Substitutions in a minibinder against a cyanobacterial PEP-CTERM protein

The starting design is a 63-residue minibinder that lies against a PEP-CTERM sorting domain-containing protein from unclassified Cyanobacteriota, using its N-terminal loop and several strands. Everything said here about structures and binding comes from computed predictions, with nothing measured.

Target, possibly one domain of the protein: MKKLSTATLGTLLIWCGTTNLVQAGTVTNQVADVAGPICVFDASISTGSPNNGDYVGSVAGNPNKINYFLCIDQVDAVDFVFRVRNSGGKSEYVVETLNGNPGVVNFTGSNWVGYKFELGYGVGENFVKSGLQDQLSFDTPVRTAAPEPTSNKFTRLTHGWNTITWFGGVIPPNNQSSPAYFQLSIDVPDNISRFHPDGLSQFTIRQTPLTRLRSP

Starting binder: DNRISLPPGYSLVNARILSLKDGIPELVVISKNSKGKIYKELTIRRKIDSHTWEPVEVRELKN

The predicted pose of the binder on its target:
Amino acid sequence: MKKLSTATLGTLLIWCGTTNLVQAGTVTNQVADVAGPICVFDASISTGSPNNGDYVGSVAGNPNKINYFLCIDQVDAVDFVFRVRNSGGKSEYVVETLNGNPGVVNFTGSNWVGYKFELGYGVGENFVKSGLQDQLSFDTPVRTAAPEPTSNKFTRLTHGWNTITWFGGVIPPNNQSSPAYFQLSIDVPDNISRFHPDGLSQFTIRQTPLTRLRSP
Amino acid sequence: DNRISLPPGYSLVNARILSLKDGIPELVVISKNSKGKIYKELTIRRKIDSHTWEPVEVRELKN
């Protein structure tokens, strides 16, 4: 293969040069794609410490951030797709609904009694959750001392490696004066295209408002 | 996609969703220019029949 190594510069990179020093699964600075009943969104992604492994410290102290807000106008899953640059290691990101009067706004007309986050690949009917060996996962506070996930609307959660489900509260319709806040951490590995069903260097954070917590 | 857009040379500092009227979302955003100083408060709304955004009110804030 030919990368493009012909750039040549000492400060370069040599293409080598330094880009090789950023050896982490690094989320690029734009949302690559979205799907589902999103009426409006914006997101800001910054990577201040690529390849920081399992970050230990406060939410505010982690310089790797995925910040966004959105509204949802139908009860269905919404997908945010992020592109990953291969950099040789693992980066931890704080995912946070933080952008002014931030958060998730319910324009679906129904109360939400839960809210689910899933990590995986693809969008819509093609979405599949990440596998156990993919290393694309929600960080757990017990193993890594990551900050506890938090919300302003829900008091309880189930915390799995590719799924977080919030409950113990409600997000009513038309909550734009009190948007839902969520904060959690994810690990983003290098070489994620090996696990993507279509071979893309991308992953998806899926969010699903829940009007019921369980089907009998 | 339904990503907001801002005037050229400005970036988002803060956003607040105001409403969804007839399927059209309306927001107030605070933005700063590329030099990081001049802030504008914009009320933006998606144009009818398009995915582009227009400011419907603009207010300049002191830096």

The binder's first four residues run along the target strand containing F41, with N2 and I4 hydrogen bonding to its backbone and R3 forming a salt bridge to target D42. Binder I17 sits in a hydrophobic patch of target V40, F69, C71, V105 and F107, while binder P25, L27 and W53 gather around V40. Each round makes substitutions in the binder and is compared with the parent, the best design so far.

Round 1 tries D1M+N2L+R3T+I4Y and ranks far lower, with no reliable placement on the target. Leucine cannot supply N2's side-chain hydrogen bond to the target's I38 backbone, and threonine cannot replace R3's salt bridge. Either loss could matter, but the four changes cannot be separated.

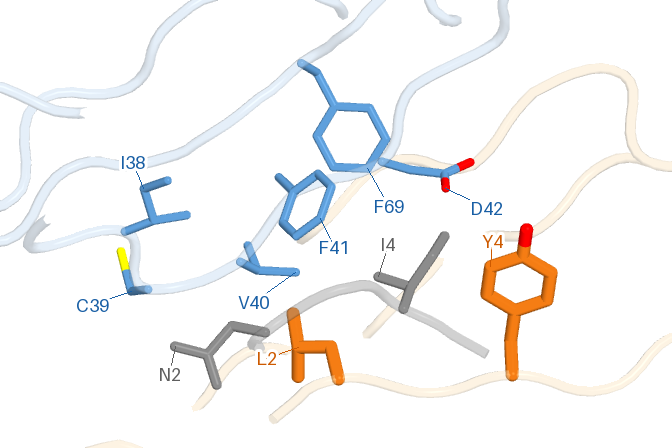
N2L and I4Y laid onto the parent's pose near target I38 to D42 and F69, with old side chains gray, new ones orange and target residues blue. Here and below, any dashes link polar atoms that lie close in one sampled model; the text counts only contacts that most of the models share.

In round 2, D1P+P25M also ranks far lower, and the binding pose is uncertain. The parent's D1 touches target V34 and F41, and its P25 touches V40. Proline may restrict the terminus, or methionine may be too long for the space beside V40.

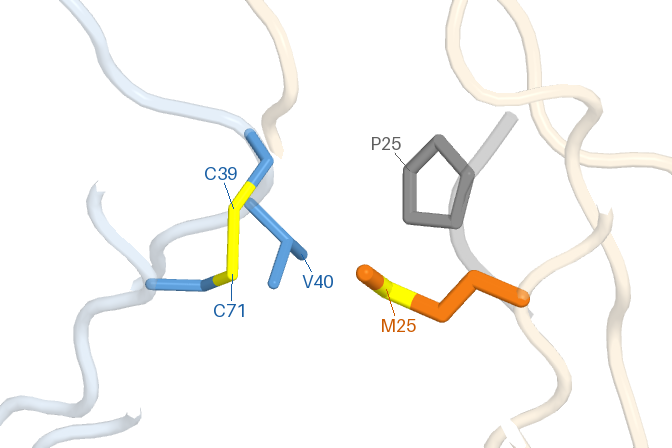
P25M with target C39, V40 and C71.

N2S+I4V, in round 3, falls far below the parent, again without a dependable pose. Both side chains get shorter, so serine may not reach the target's I38 backbone, and valine may cover less of target D42 and F69.

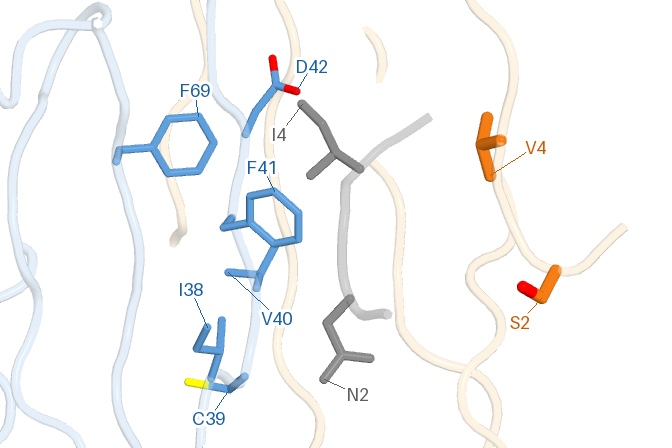
N2S and I4V overlaid on the parent's pose, beside target I38 to D42 and F69.

Round 4 pairs D1M+L20K, which ranks much lower. The parent's L20 rests against target C39 and F107, so this puts a charge by a hydrophobic surface while removing one from the terminus. With no trustworthy pose, the contacts cannot say which matters.

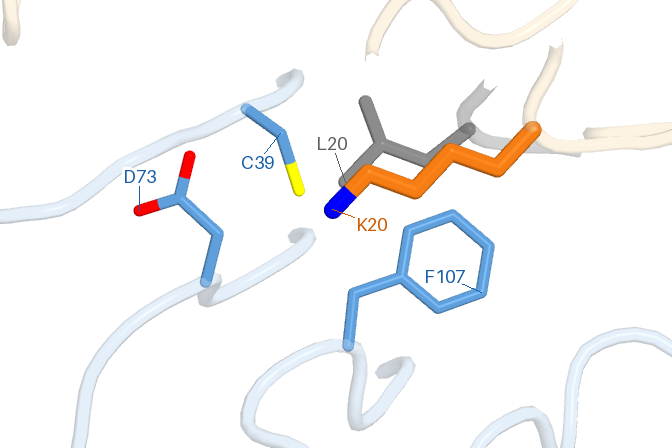
L20K near target C39, D73 and F107.

Round 5 combines L20K+P25V and ranks higher, becoming the new parent. K20 gives up target C39, keeps F107 and reaches D73, plausibly suiting a side chain with a greasy stem and a positive tip. V25 only grazes target C39, V40 and F107. Elsewhere, binder L12 gains target F69 as L27 loses it. Lysine is evidently tolerable here, which casts suspicion on D1M in round 4, though neither substitution in this pair can claim the gain alone.

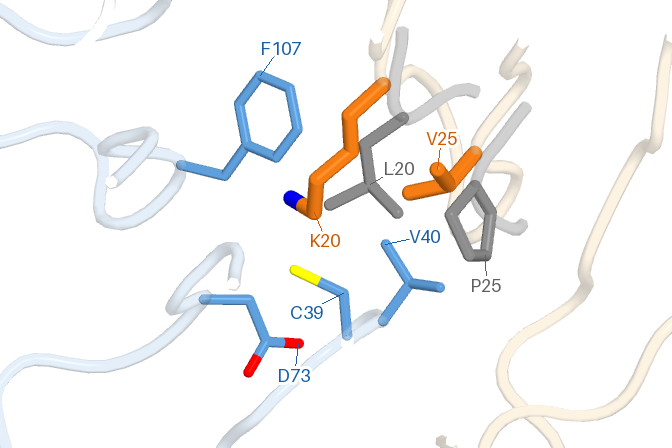
L20K and P25V among target C39, V40, D73 and F107.

With N14S+V28K, round 6 ranks far lower. Binder N14 only brushes target N101, S14 has no consistent contact, and position 28 has none before or after. Binder L12 loses target F69 and A15 loses P102. The effect may be indirect, since replacing a strand-favoring valine with lysine could unsettle the binder's sheet.

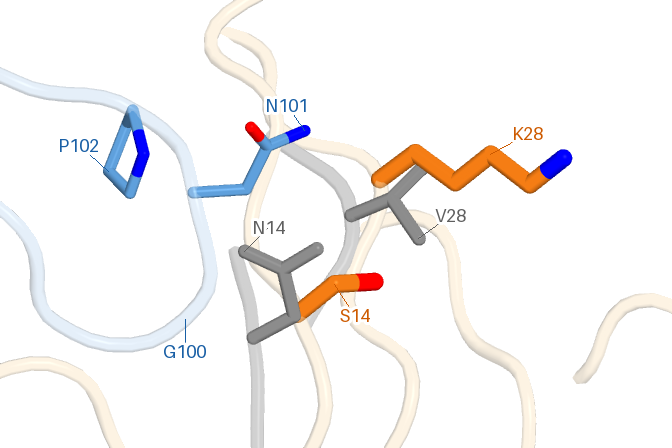
N14S and V28K, with target G100, N101 and P102.

Round 7 brings N14S+R16L+K20V+L27V, which ranks higher and is carried forward. V20 trades target D73 for C39 while keeping F107, and V27 still touches V40. S14 skims target G100 and N101, and position 16 stays out of the interface. Binder W53 gains a hydrogen bond to the target's I38 backbone. Valines suit both strands and hydrophobic surfaces, which may help, but no substitution is isolated. The presence of N14S here makes V28K the likelier problem in round 6.

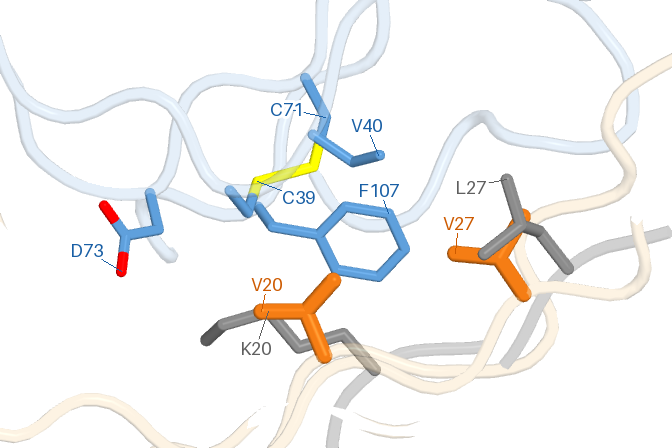
K20V and L27V beside target C39, V40, C71, D73 and F107.

D1N+K47E drops round 8 far below the parent. At position 1, asparagine keeps target F41 but loses V34. The parent's K47 forms a salt bridge with target D73, whereas E47 has no stable contact, as expected for an acid facing another acid. Binder W53 also loses its hold on target I38 and C39.

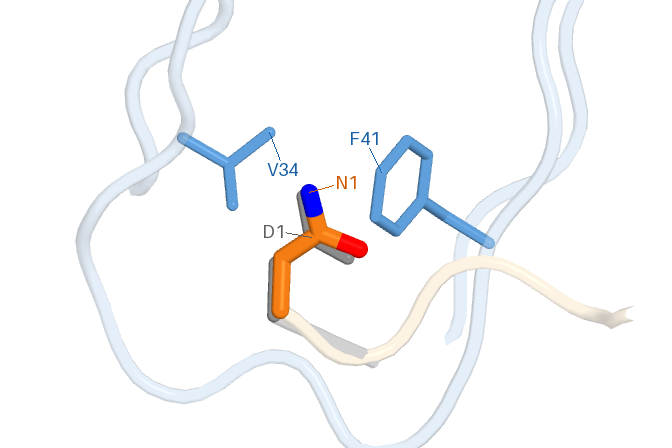
D1N next to target V34 and F41.

Round 9, D1F+R3F+I17M+W53E, ranks far lower and yields no credible pose. It alters the terminal contacts with target F41, swaps the branched I17 against V40, C71 and F107 for a flexible chain, and replaces the W53 ring against C39 with a charge. Any of these could be responsible.

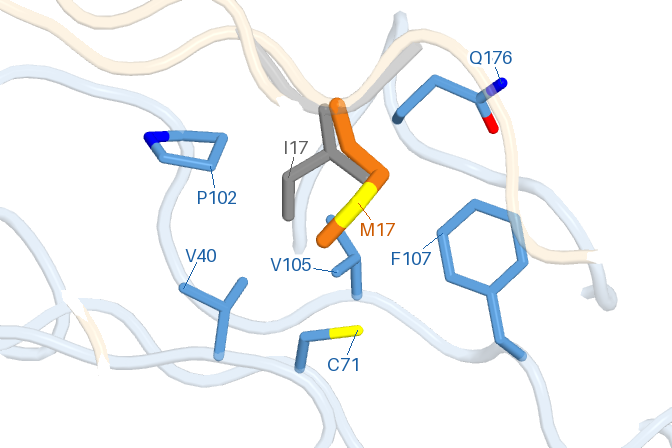
I17M laid onto the parent's pose, with target V40, C71, P102, V105, F107 and Q176.

The single substitution D49N in round 10 ranks far lower too, leaving the pose unresolved. Binder D49 has no consistent target contact, so the contacts do not explain this. Its charge may help organize the neighboring binder loop.

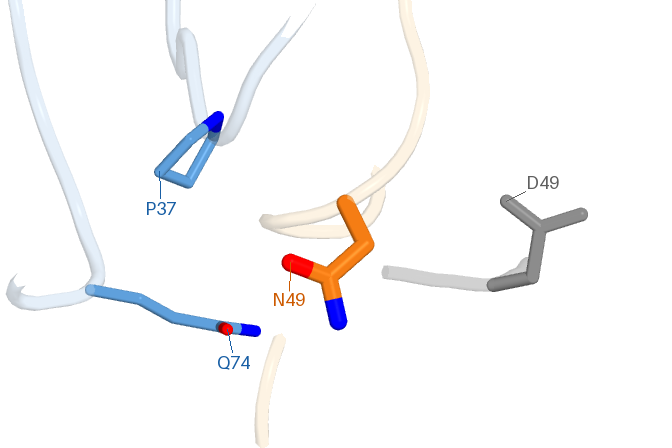
D49N overlaid on the parent's pose near target P37 and Q74.

In round 11, A15N+L18K+S50H+W53Y ranks much lower. N15 keeps target F69 and adds P102, K18 makes a backbone hydrogen bond to Q176 where leucine scarcely touched it, and H50 remains peripheral near Q74. Y53 keeps target C39 but exchanges the I38 hydrogen bond for one to D73, and binder L12 loses F69. The new polar contacts may not repay those losses, or the cost of placing asparagine against a phenyl ring.

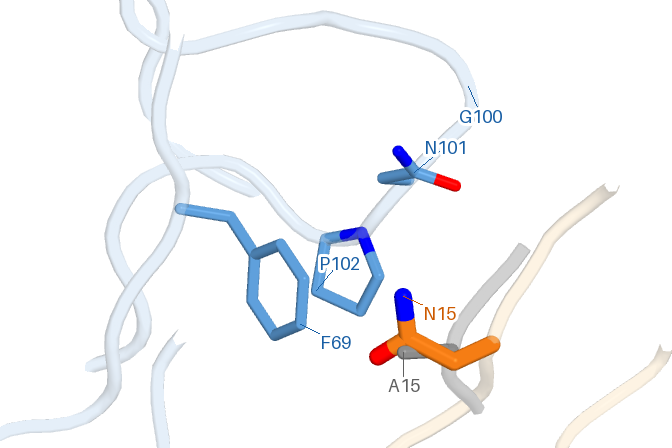
A15N with target F69, G100, N101 and P102.

N2T+V20L leaves round 12 ranking far lower. T2 keeps the backbone pairing with target F41 but loses asparagine's hydrogen bonds to the I38 and C39 backbone, and binder W53 loses its I38 bond too. L20 touches target C39 and F107 just as valine does, so the lost hydrogen bonds are the more visible explanation.

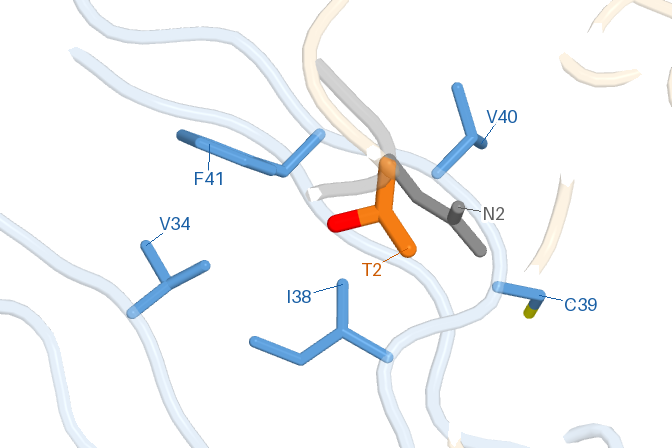
N2T alongside target V34 and I38 to F41.

Round 13 tests D1L+A15L, and it ranks far lower. L1 keeps target V34 but loses F41. L15 adds target P102 to its F69 contact, while binder V27 loses V40. A larger residue at 15 may nudge the sheet out of place, although the terminal change could equally be the cause.

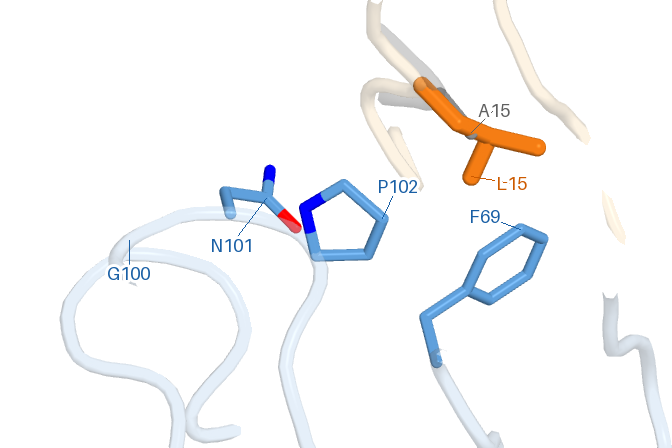
A15L with target F69, G100, N101 and P102.

L12F alone, in round 14, ranks higher and becomes the parent. Leucine touches target D42, F69 and N99, whereas phenylalanine settles against F69 and L98, a more hydrophobic setting that suits its ring. Binder V13 gains a backbone hydrogen bond to target N101, S14 now rests against N101, and I17 regains V105. The ring probably helps seat this whole strand.

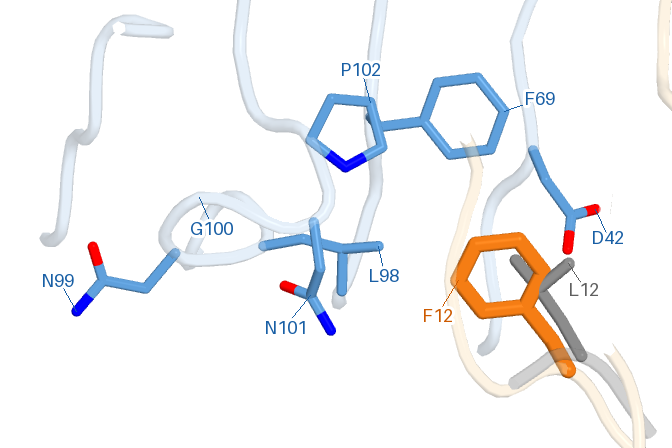
L12F among target D42, F69 and L98 to P102.

Round 15 tests K47E by itself, and it ranks far lower, with no reliable pose. The salt bridge to target D73 is presumably replaced by repulsion. This substitution could therefore account for round 8 without any contribution from D1N.

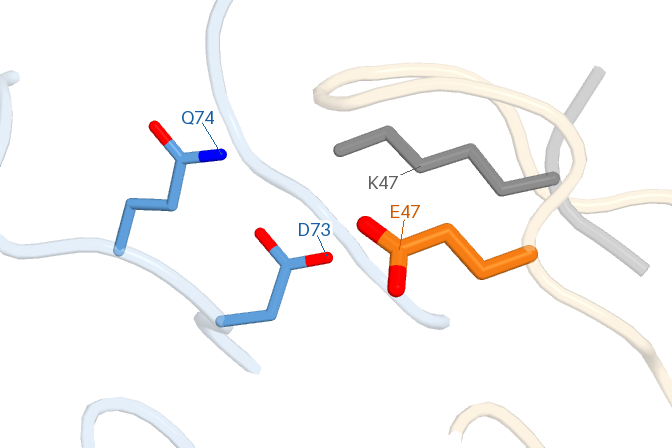
K47E near target D73 and Q74.

The best design is the one from round 14, carrying L12F+N14S+R16L+L20V+P25V+L27V. It ranks far higher than the start, and its interface is predicted with confidence.

Final binder: DNRISLPPGYSFVSALILSVKDGIVEVVVISKNSKGKIYKELTIRRKIDSHTWEPVEVRELKN

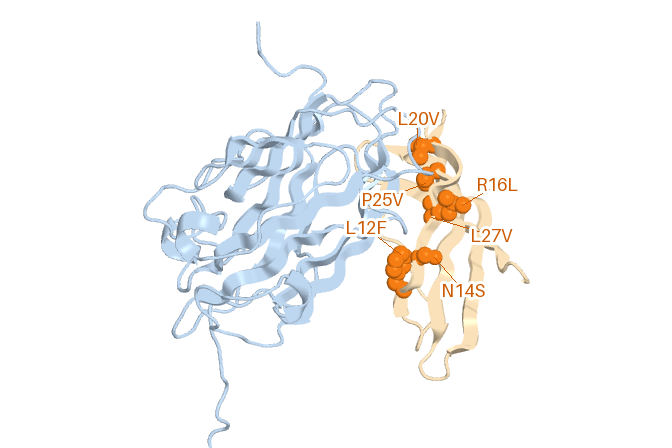
The final complex, with the target pale blue, the binder pale orange and side chains that differ from the start as orange spheres.

For this target, the predictions favor a binder that pairs its backbone with target F41 and N101 and covers the nearby hydrophobic surface. The clearest side-chain preferences, each tested alone, are phenylalanine over leucine at binder position 12, against target F69 and L98, and lysine over glutamate at 47, opposite D73. Aspartate at 49 is also favored over asparagine, despite lacking a steady contact.

Evidence from combined substitutions supports keeping D1, N2, R3 and I4 along the target strand, a small A15 by target F69, and branched hydrophobic residues at 17, 20 and 27 over target C39, V40, C71 and F107. It also supports tryptophan at 53, where it can hydrogen bond to the target's I38 backbone. The predictions argue against an acid facing D73, and more tentatively against rewriting the N-terminus, enlarging position 15 or putting a charge at 28.